# Variants of a minibinder against a single-stranded DNA-binding protein

The target is the single-stranded DNA-binding protein of Candidatus Binatus sp.

Target sequence: MTGNRIEIDGRLLGQPQVRITPAGTPVLRFTVECGTPGEELRLGIVMTGEAALTAEKVLELGRQVKVIGRMRALKGSFKTDAGFEVVAASIEPTEPE

Starting binder sequence: NEDEELEGLTEEQRQEVFQSAVRQAFQAMALAGGRKSVNWKVIITFDPSLEELKRDVREWRETLRRILAAQ

Modelled complex:
Amino acid sequence: MTGNRIEIDGRLLGQPQVRITPAGTPVLRFTVECGTPGEELRLGIVMTGEAALTAEKVLELGRQVKVIGRMRALKGSFKTDAGFEVVAASIEPTEPE
Amino acid sequence: NEDEELEGLTEEQRQEVFQSAVRQAFQAMALAGGRKSVNWKVIITFDPSLEELKRDVREWRETLRRILAAQ
């Protein structure tokens, strides 16, 4: 067990994207919208390794998920709605309700 | 400094520092995106080494300052 740990419930805003690094590591990225209606927050999610490939199989636009991971700062970014991302350890699809 | 601030804390106190930093980061991201402050419920189970906590808190506070300064 390493690093901080947070749990976030939300919905995918776009199609998840997987890339393979030069070292051969899969990297899954997507955005989750979380929070109450009218006060939503958009969080970038990244997951690496074999778990990323498994998660990709069950993720799609609009899917409700619970993301468990750790939060980290993005270097040198001055985006209006970004400065942090969540490095996911697990992603579990959840039932919409 | 921030490193010394964290060394004397209990595990529970370190968790509170981390939770506060996460809430501040979420609020800053919401404001940067044009949204009002939001009340997030984030469940945090904390088990980093002290050195990882020091690094995370330092980086997040610096990033938060940059976001707020860009407002």
């Amino acid at each position: 067990m390493t690093g901080n740990r947070i749990e976030i419930d939300g919905r995918l805003l776009g199609q998840p994207q997987v890339r393979i690094t030069p070292a051969g590591t899969p990297v899954l990225r997507f955005t989750v919208e979380c929070g109450t209606p009218g006060e939503e927050l958009r969080l970038g999610i990244v997951m690496t390794g074999e778990a990323a490939l498994t998660a990709e199989k069950v993720l799609e636009l609009g899917r409700q998920v619970k993301v468990i991971g750790r939060m980290r700062a993005l270097k040198g970014s001055f985006k209006t709605d970004a400065g942090f991302e969540v490095v996911a350890a697990s992603i579990e699809p959840t039932e919409p309700e | 400094n921030e490193d010394e601030e964290l060394e004397g804390l209990t595990e529970e106190q370190r968790q509170e520092v981390f939770q506060s930093a996460v809430r501040q980061a979420f609020q800053a991201m919401a404001l940067a995106g044009g949204r009002k402050s939001v009340n997030w419920k984030v469940i945090i189970t904390f088990d980093p080494s002290l050195e990882e906590l020091k690094r995370d808190v330092r980086e997040w506070r610096e990033t938060l300052r940059r976001i707020l300064a860009a407002q």

All structures here are models, and the effects on binding are computed estimates that have not been tested by experiment.

1. W40Y, in a binder loop, is predicted to be neutral relative to the starting design, which remains the reference. The starting binder has no reliable placement on the target, so the contacts of its tryptophan are unknown. The tyrosine only grazes target G35, suggesting that this smaller, more polar aromatic group finds little to hold.

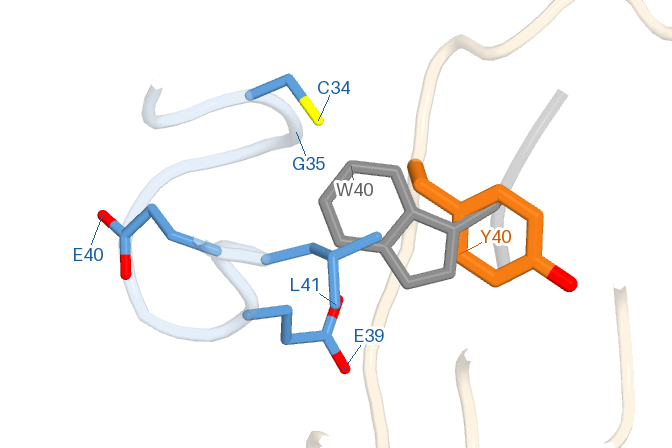
W40Y near target C34, G35 and L41, with the old side chain in gray, the new one in orange and target residues in blue. These views use one predicted model apiece and draw its polar contacts as dashes; some don't hold up in repeat predictions, and the text doesn't count them.

2. V22L in helix 2 and I43Y in the binder's strand together give a predicted loss. Both replace a β-branched side chain with a larger one. Neither this design nor the reference docks with any certainty, so contacts cannot explain the loss or assign it to either mutation.

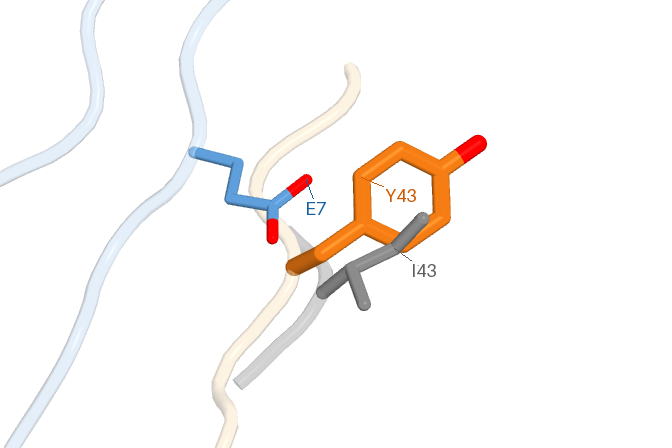
I43Y beside target E7.

3. F26Y, in helix 2, is predicted to impair binding. The mutation adds a hydroxyl to the ring, a group that is costly to bury without a hydrogen-bond partner. That cost may apply here, but the binder's placement is uncertain with either residue.

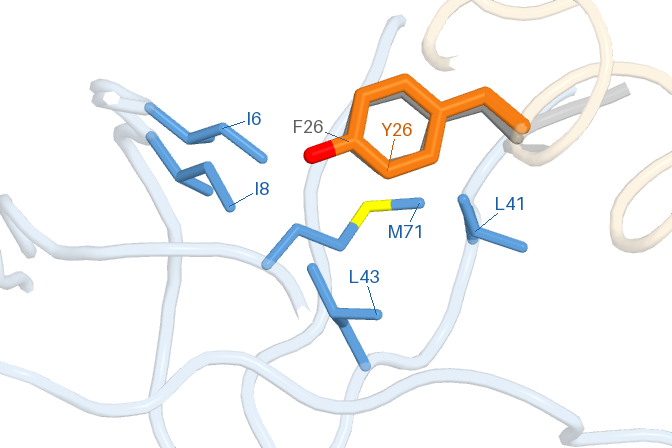
F26Y among target I6, I8, L41, L43 and M71.

4. The loop mutation D47E leaves predicted binding about the same and is not kept. Glutamate preserves the negative charge and extends it by one methylene group. The binder still has no well-defined position from which to read contacts.

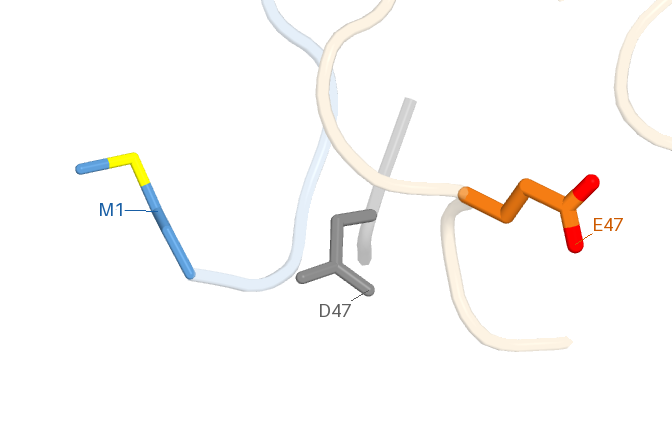
D47E near target M1.

5. W40I brings a predicted gain, and this design becomes the reference. Where the tryptophan could not be placed reliably, isoleucine packs against target I8, C34, G35 and L41. This largely nonpolar patch appears to accommodate a compact aliphatic side chain more readily than the broad rings of tryptophan or tyrosine, and may thereby anchor the binder loop.

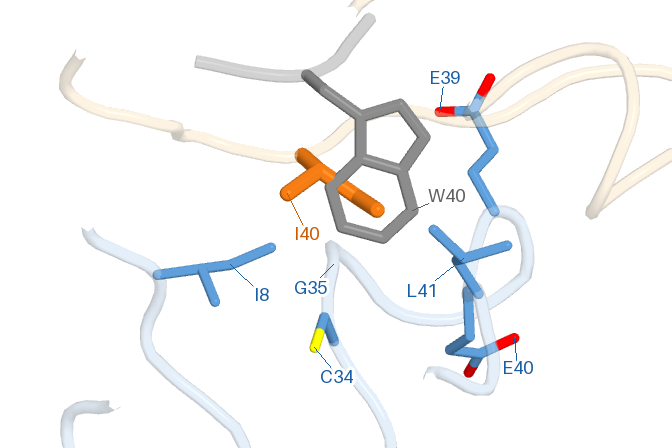
W40I with target I8, C34, G35 and L41.

6. V38H, in the same loop, is predicted to be deleterious. Valine lies at the fringe of target E39, E40 and L41, whereas histidine rests against L41, and binder F26 gains contact with target L43. However, the neighboring binder residue N39 loses its backbone hydrogen bonds to target T36 and E39. The imidazole probably gains its closer contact at the expense of the loop's alignment.

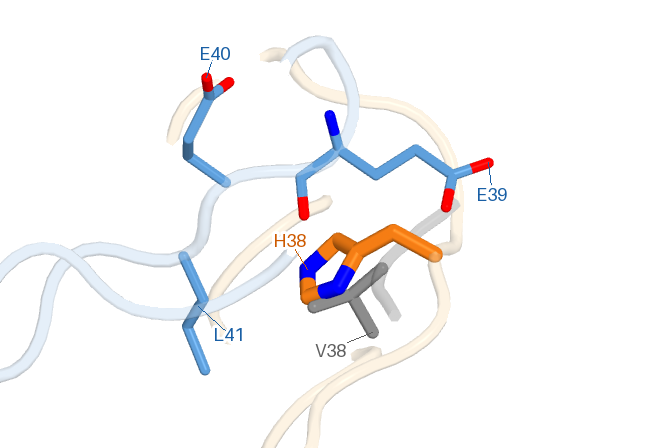
V38H beside target E39, E40 and L41.

7. A predicted loss follows from A30G in helix 2. Both alanine and glycine make only glancing contact with target L41. Nearby, binder F26 gains packing against target I6 and L43, while binder M29 loses it with target A82. Glycine's low helix propensity could contribute in this background, but the contacts offer no clear explanation.

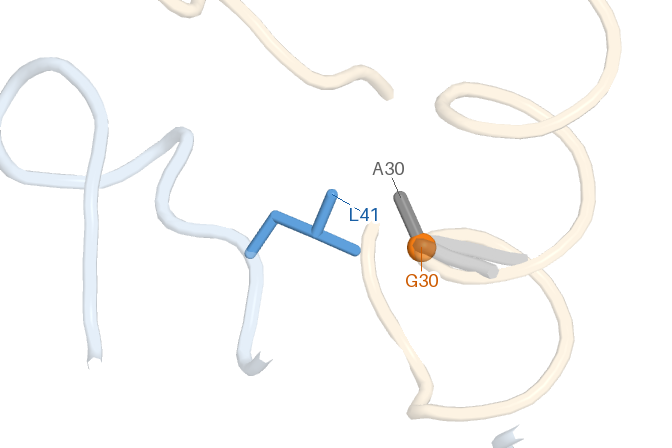
A30G next to target L41.

8. W60F, in helix 3, produces a large predicted gain and joins W40I in the reference. Tryptophan lies against target N4, M71 and F84; phenylalanine keeps M71 and F84 and exchanges N4 for R72. Binder V22 now reaches target I6 and M71, although binder I40 and L64 lose their packing with target I8 and F84, respectively. The smaller ring plausibly lets helix 2 settle closer to the nonpolar face of the target's strands.

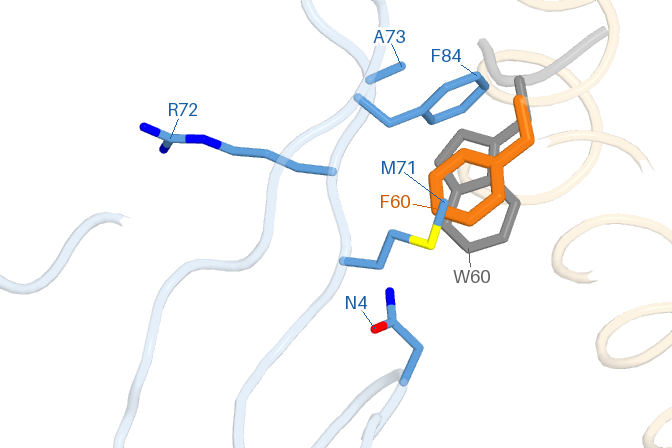
W60F with target N4, M71, R72, A73 and F84.

9. On its own, V22L is predicted to impair binding severely. Valine spans target I6 and M71, but leucine retains only M71. The binder's strand region also shifts: I44 loses target I6, and D47 loses its backbone hydrogen bond to target G3. In addition, binder R55 approaches the like-charged target R70. The longer side chain seems to act as a wedge at a closely fitted site.

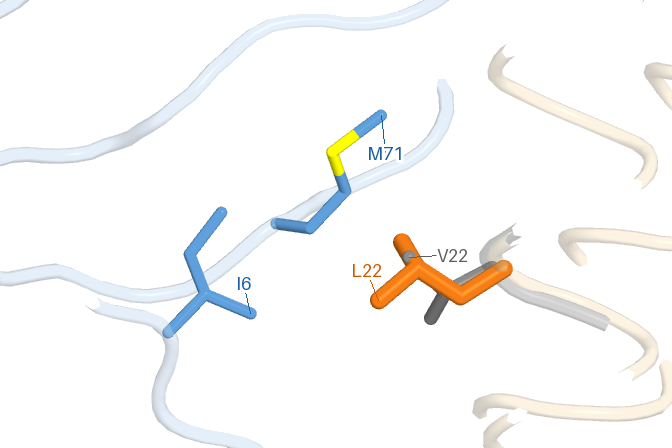
V22L with target I6 and M71.

10. V38K results in a large predicted loss. In the current reference, the valine packs against target L41, whereas lysine lies against target E39. Binder R35 loses its salt bridge to target E40, and binder S37 its hydrogen bond to target E39. A positive charge might seem suited to this acidic loop, but lysine, like histidine, appears to disrupt the polar interactions already in place.

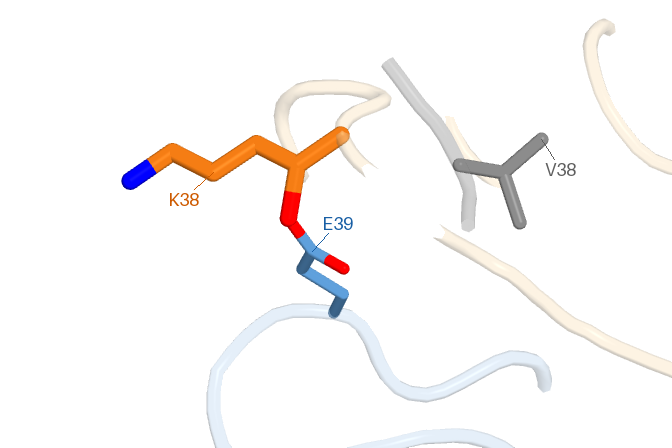
V38K near target E39, with the old binder superimposed on the new pose.

11. G33Q, in helix 2, is predicted to improve binding and is carried forward. Glycine merely brushes target D81. Glutamine extends to target R42, packing against it and donating or accepting a hydrogen bond at its backbone, while binder L64 regains contact with target F84. The gain probably reflects an amide with enough reach to engage the target's main chain, perhaps aided by a more stable helix.

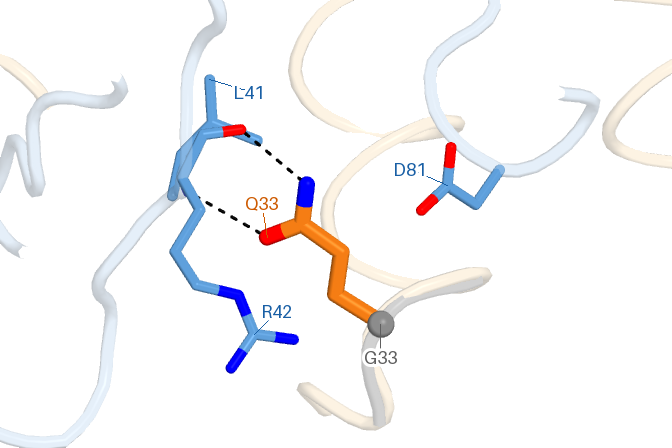
G33Q with target L41, R42 and D81.

12. Combining A25G and F26Y in helix 2 is predicted to be strongly deleterious. Alanine's methyl group rests on target F84, a contact that becomes marginal with glycine. Tyrosine keeps phenylalanine's contacts with target L41 and M71 and adds L43, but binder V22 and I44 both lose target I6. Lost packing, a more flexible helix and a hydroxyl in nonpolar surroundings may all contribute; their shares cannot be separated here.

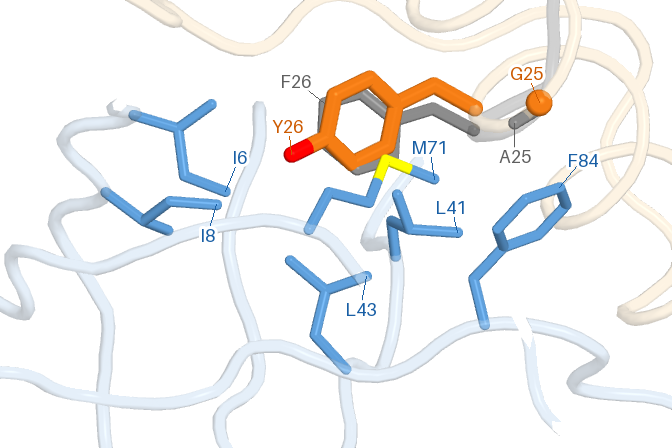
A25G and F26Y among target I6, I8, L41, L43, M71 and F84.

13. With F60I comes a large predicted loss. Isoleucine still meets target M71 and F84 but gives up R72. Although helix 2 gains some packing, binder S37 loses its hydrogen bond to target E39, and binder N39 its backbone bonds to target T36 and E39. Taken with design 8, this suggests that shape matters at position 60: a flat phenyl ring seats the binder better than either a larger indole or a branched aliphatic group.

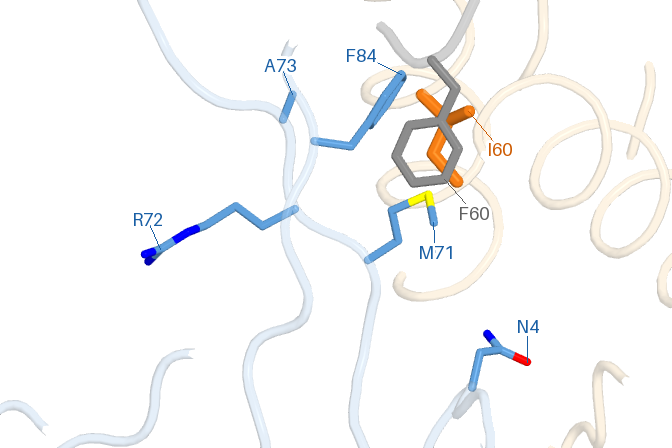
F60I with target N4, M71, R72, A73 and F84.

14. P48G, in the loop after the strand, and L64T, in helix 3, are together predicted to be beneficial, and both enter the reference. Proline has no persistent target contact, and glycine only skims target G3. Threonine reduces leucine's packing against target F84 to a light touch. These contacts do not account for the gain. A freer loop or reduced crowding is possible, but neither mutation can be credited alone.

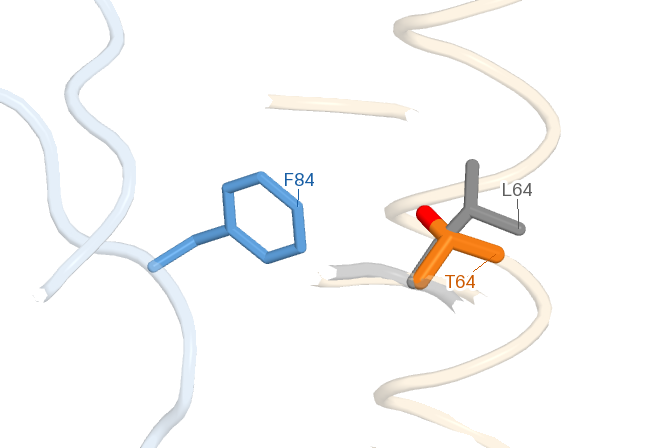
L64T beside target F84.

15. F46L, in the binder's strand, makes little difference to predicted binding, so the reference stands. Phenylalanine covers target G3 and N4, while leucine contacts only N4, and other binder side chains trade contacts around target I6 and I8. An aromatic ring thus seems dispensable here when another sizable nonpolar group takes its place.

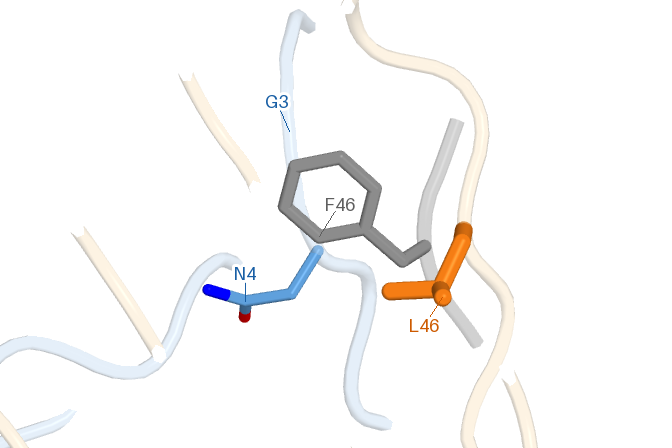
F46L beside target G3 and N4.

16. V42A and D47E, in the loops flanking the strand, are jointly predicted to be neutral and are not retained. Alanine packs against target I8 as valine does, and glutamate preserves aspartate's backbone hydrogen bond to target G3. Because that bond uses main-chain atoms, it can survive a change of side chain, which may help explain the tolerance.

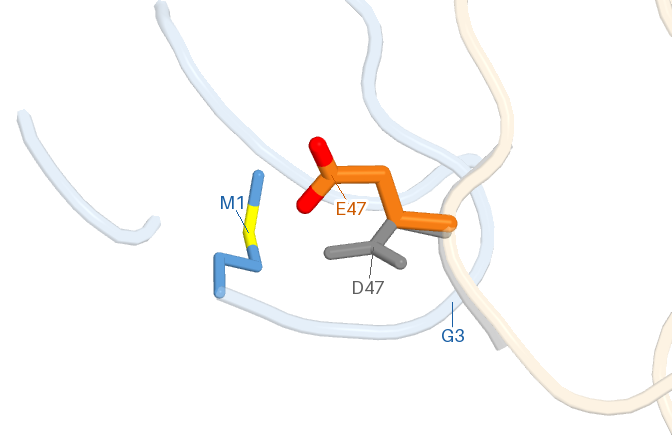
D47E with target M1 and G3.

17. F26G in helix 2, paired with R35P in the following loop, is predicted to impair binding greatly. Removing the phenyl ring eliminates packing against target L41 and M71, leaving only slight contact with L41. Proline loses arginine's salt bridge to target E40 and finds no lasting partner. Binder V22 also disengages from target I6 and M71. Nonpolar packing and charge pairing are lost at once, so either could dominate.

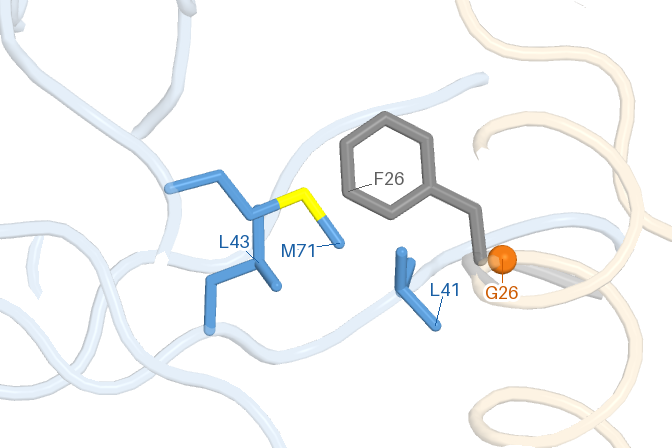
F26G with target L41, L43 and M71.

18. A30G, now made in the current reference, has essentially no predicted effect, and alanine stays. Alanine lies just within reach of target E40 and L41, and glycine of L41 alone. Binder R35 gains a hydrogen bond to the backbone of target E40, and binder V38 packs against target L41. The contrast with design 7 suggests that the cost of this glycine depends on the surrounding sequence.

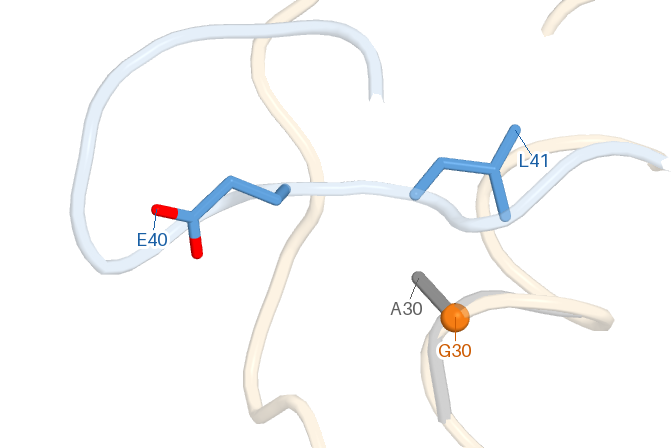
A30G near target E40 and L41.

19. Predicted binding is about unchanged by I40V in the loop together with I43K in the strand, and neither is kept. Valine retains target C34 and G35 and exchanges L41 for I8, consistent with a site that accepts compact aliphatic groups. Lysine maintains isoleucine's packing and backbone hydrogen bond with target E7 but lies near target R5, whose positive charge may offset any attraction to the glutamate.

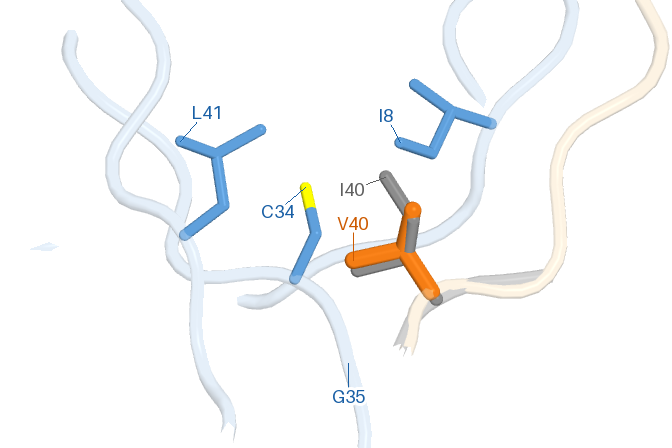
I40V with target I8, C34, G35 and L41.

The best design overall is design 14, which carries G33Q, W40I, P48G, W60F and L64T. It shows a large predicted gain over the starting binder, and its interface is modeled with confidence.

Final binder sequence: NEDEELEGLTEEQRQEVFQSAVRQAFQAMALAQGRKSVNIKVIITFDGSLEELKRDVREFRETTRRILAAQ

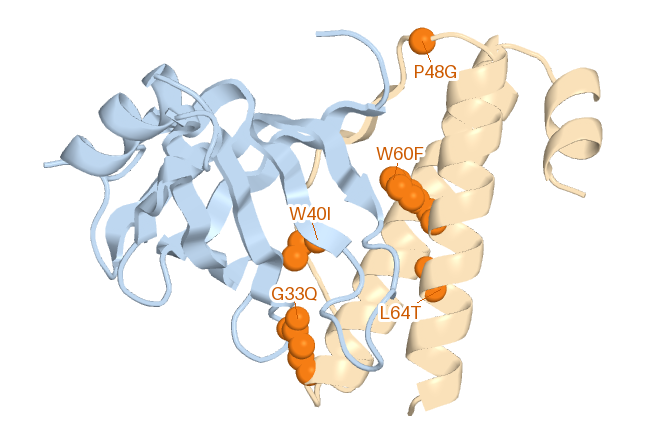
The final complex, with the target in pale blue, the binder in pale orange and side chains that differ from the start as orange spheres.

The predictions favor a binder that covers the nonpolar surface around target I6, L41, M71 and F84 with closely sized side chains. On the binder, this means valine rather than leucine at 22, phenylalanine rather than tyrosine at 26, and phenylalanine rather than tryptophan or isoleucine at 60, with A25, M29, T63 and I67 adding further packing. Binder position 40 is best served by a compact aliphatic residue facing target C34 and G35.

Polar interactions border this core. Binder I43, T45 and D47 form backbone hydrogen bonds with target E7, R5 and G3, respectively, and this stretch tolerates several side-chain changes. Binder R35, S37 and N39 hold the target loop from T36 to E40, while a glutamine at binder position 33 reaches the backbone of target R42. The models disfavor histidine or lysine at binder position 38, as well as the paired mutations that put glycine at 25 or 26. A new local contact appears to be worth little if it displaces the core packing or the hydrogen bonds around it.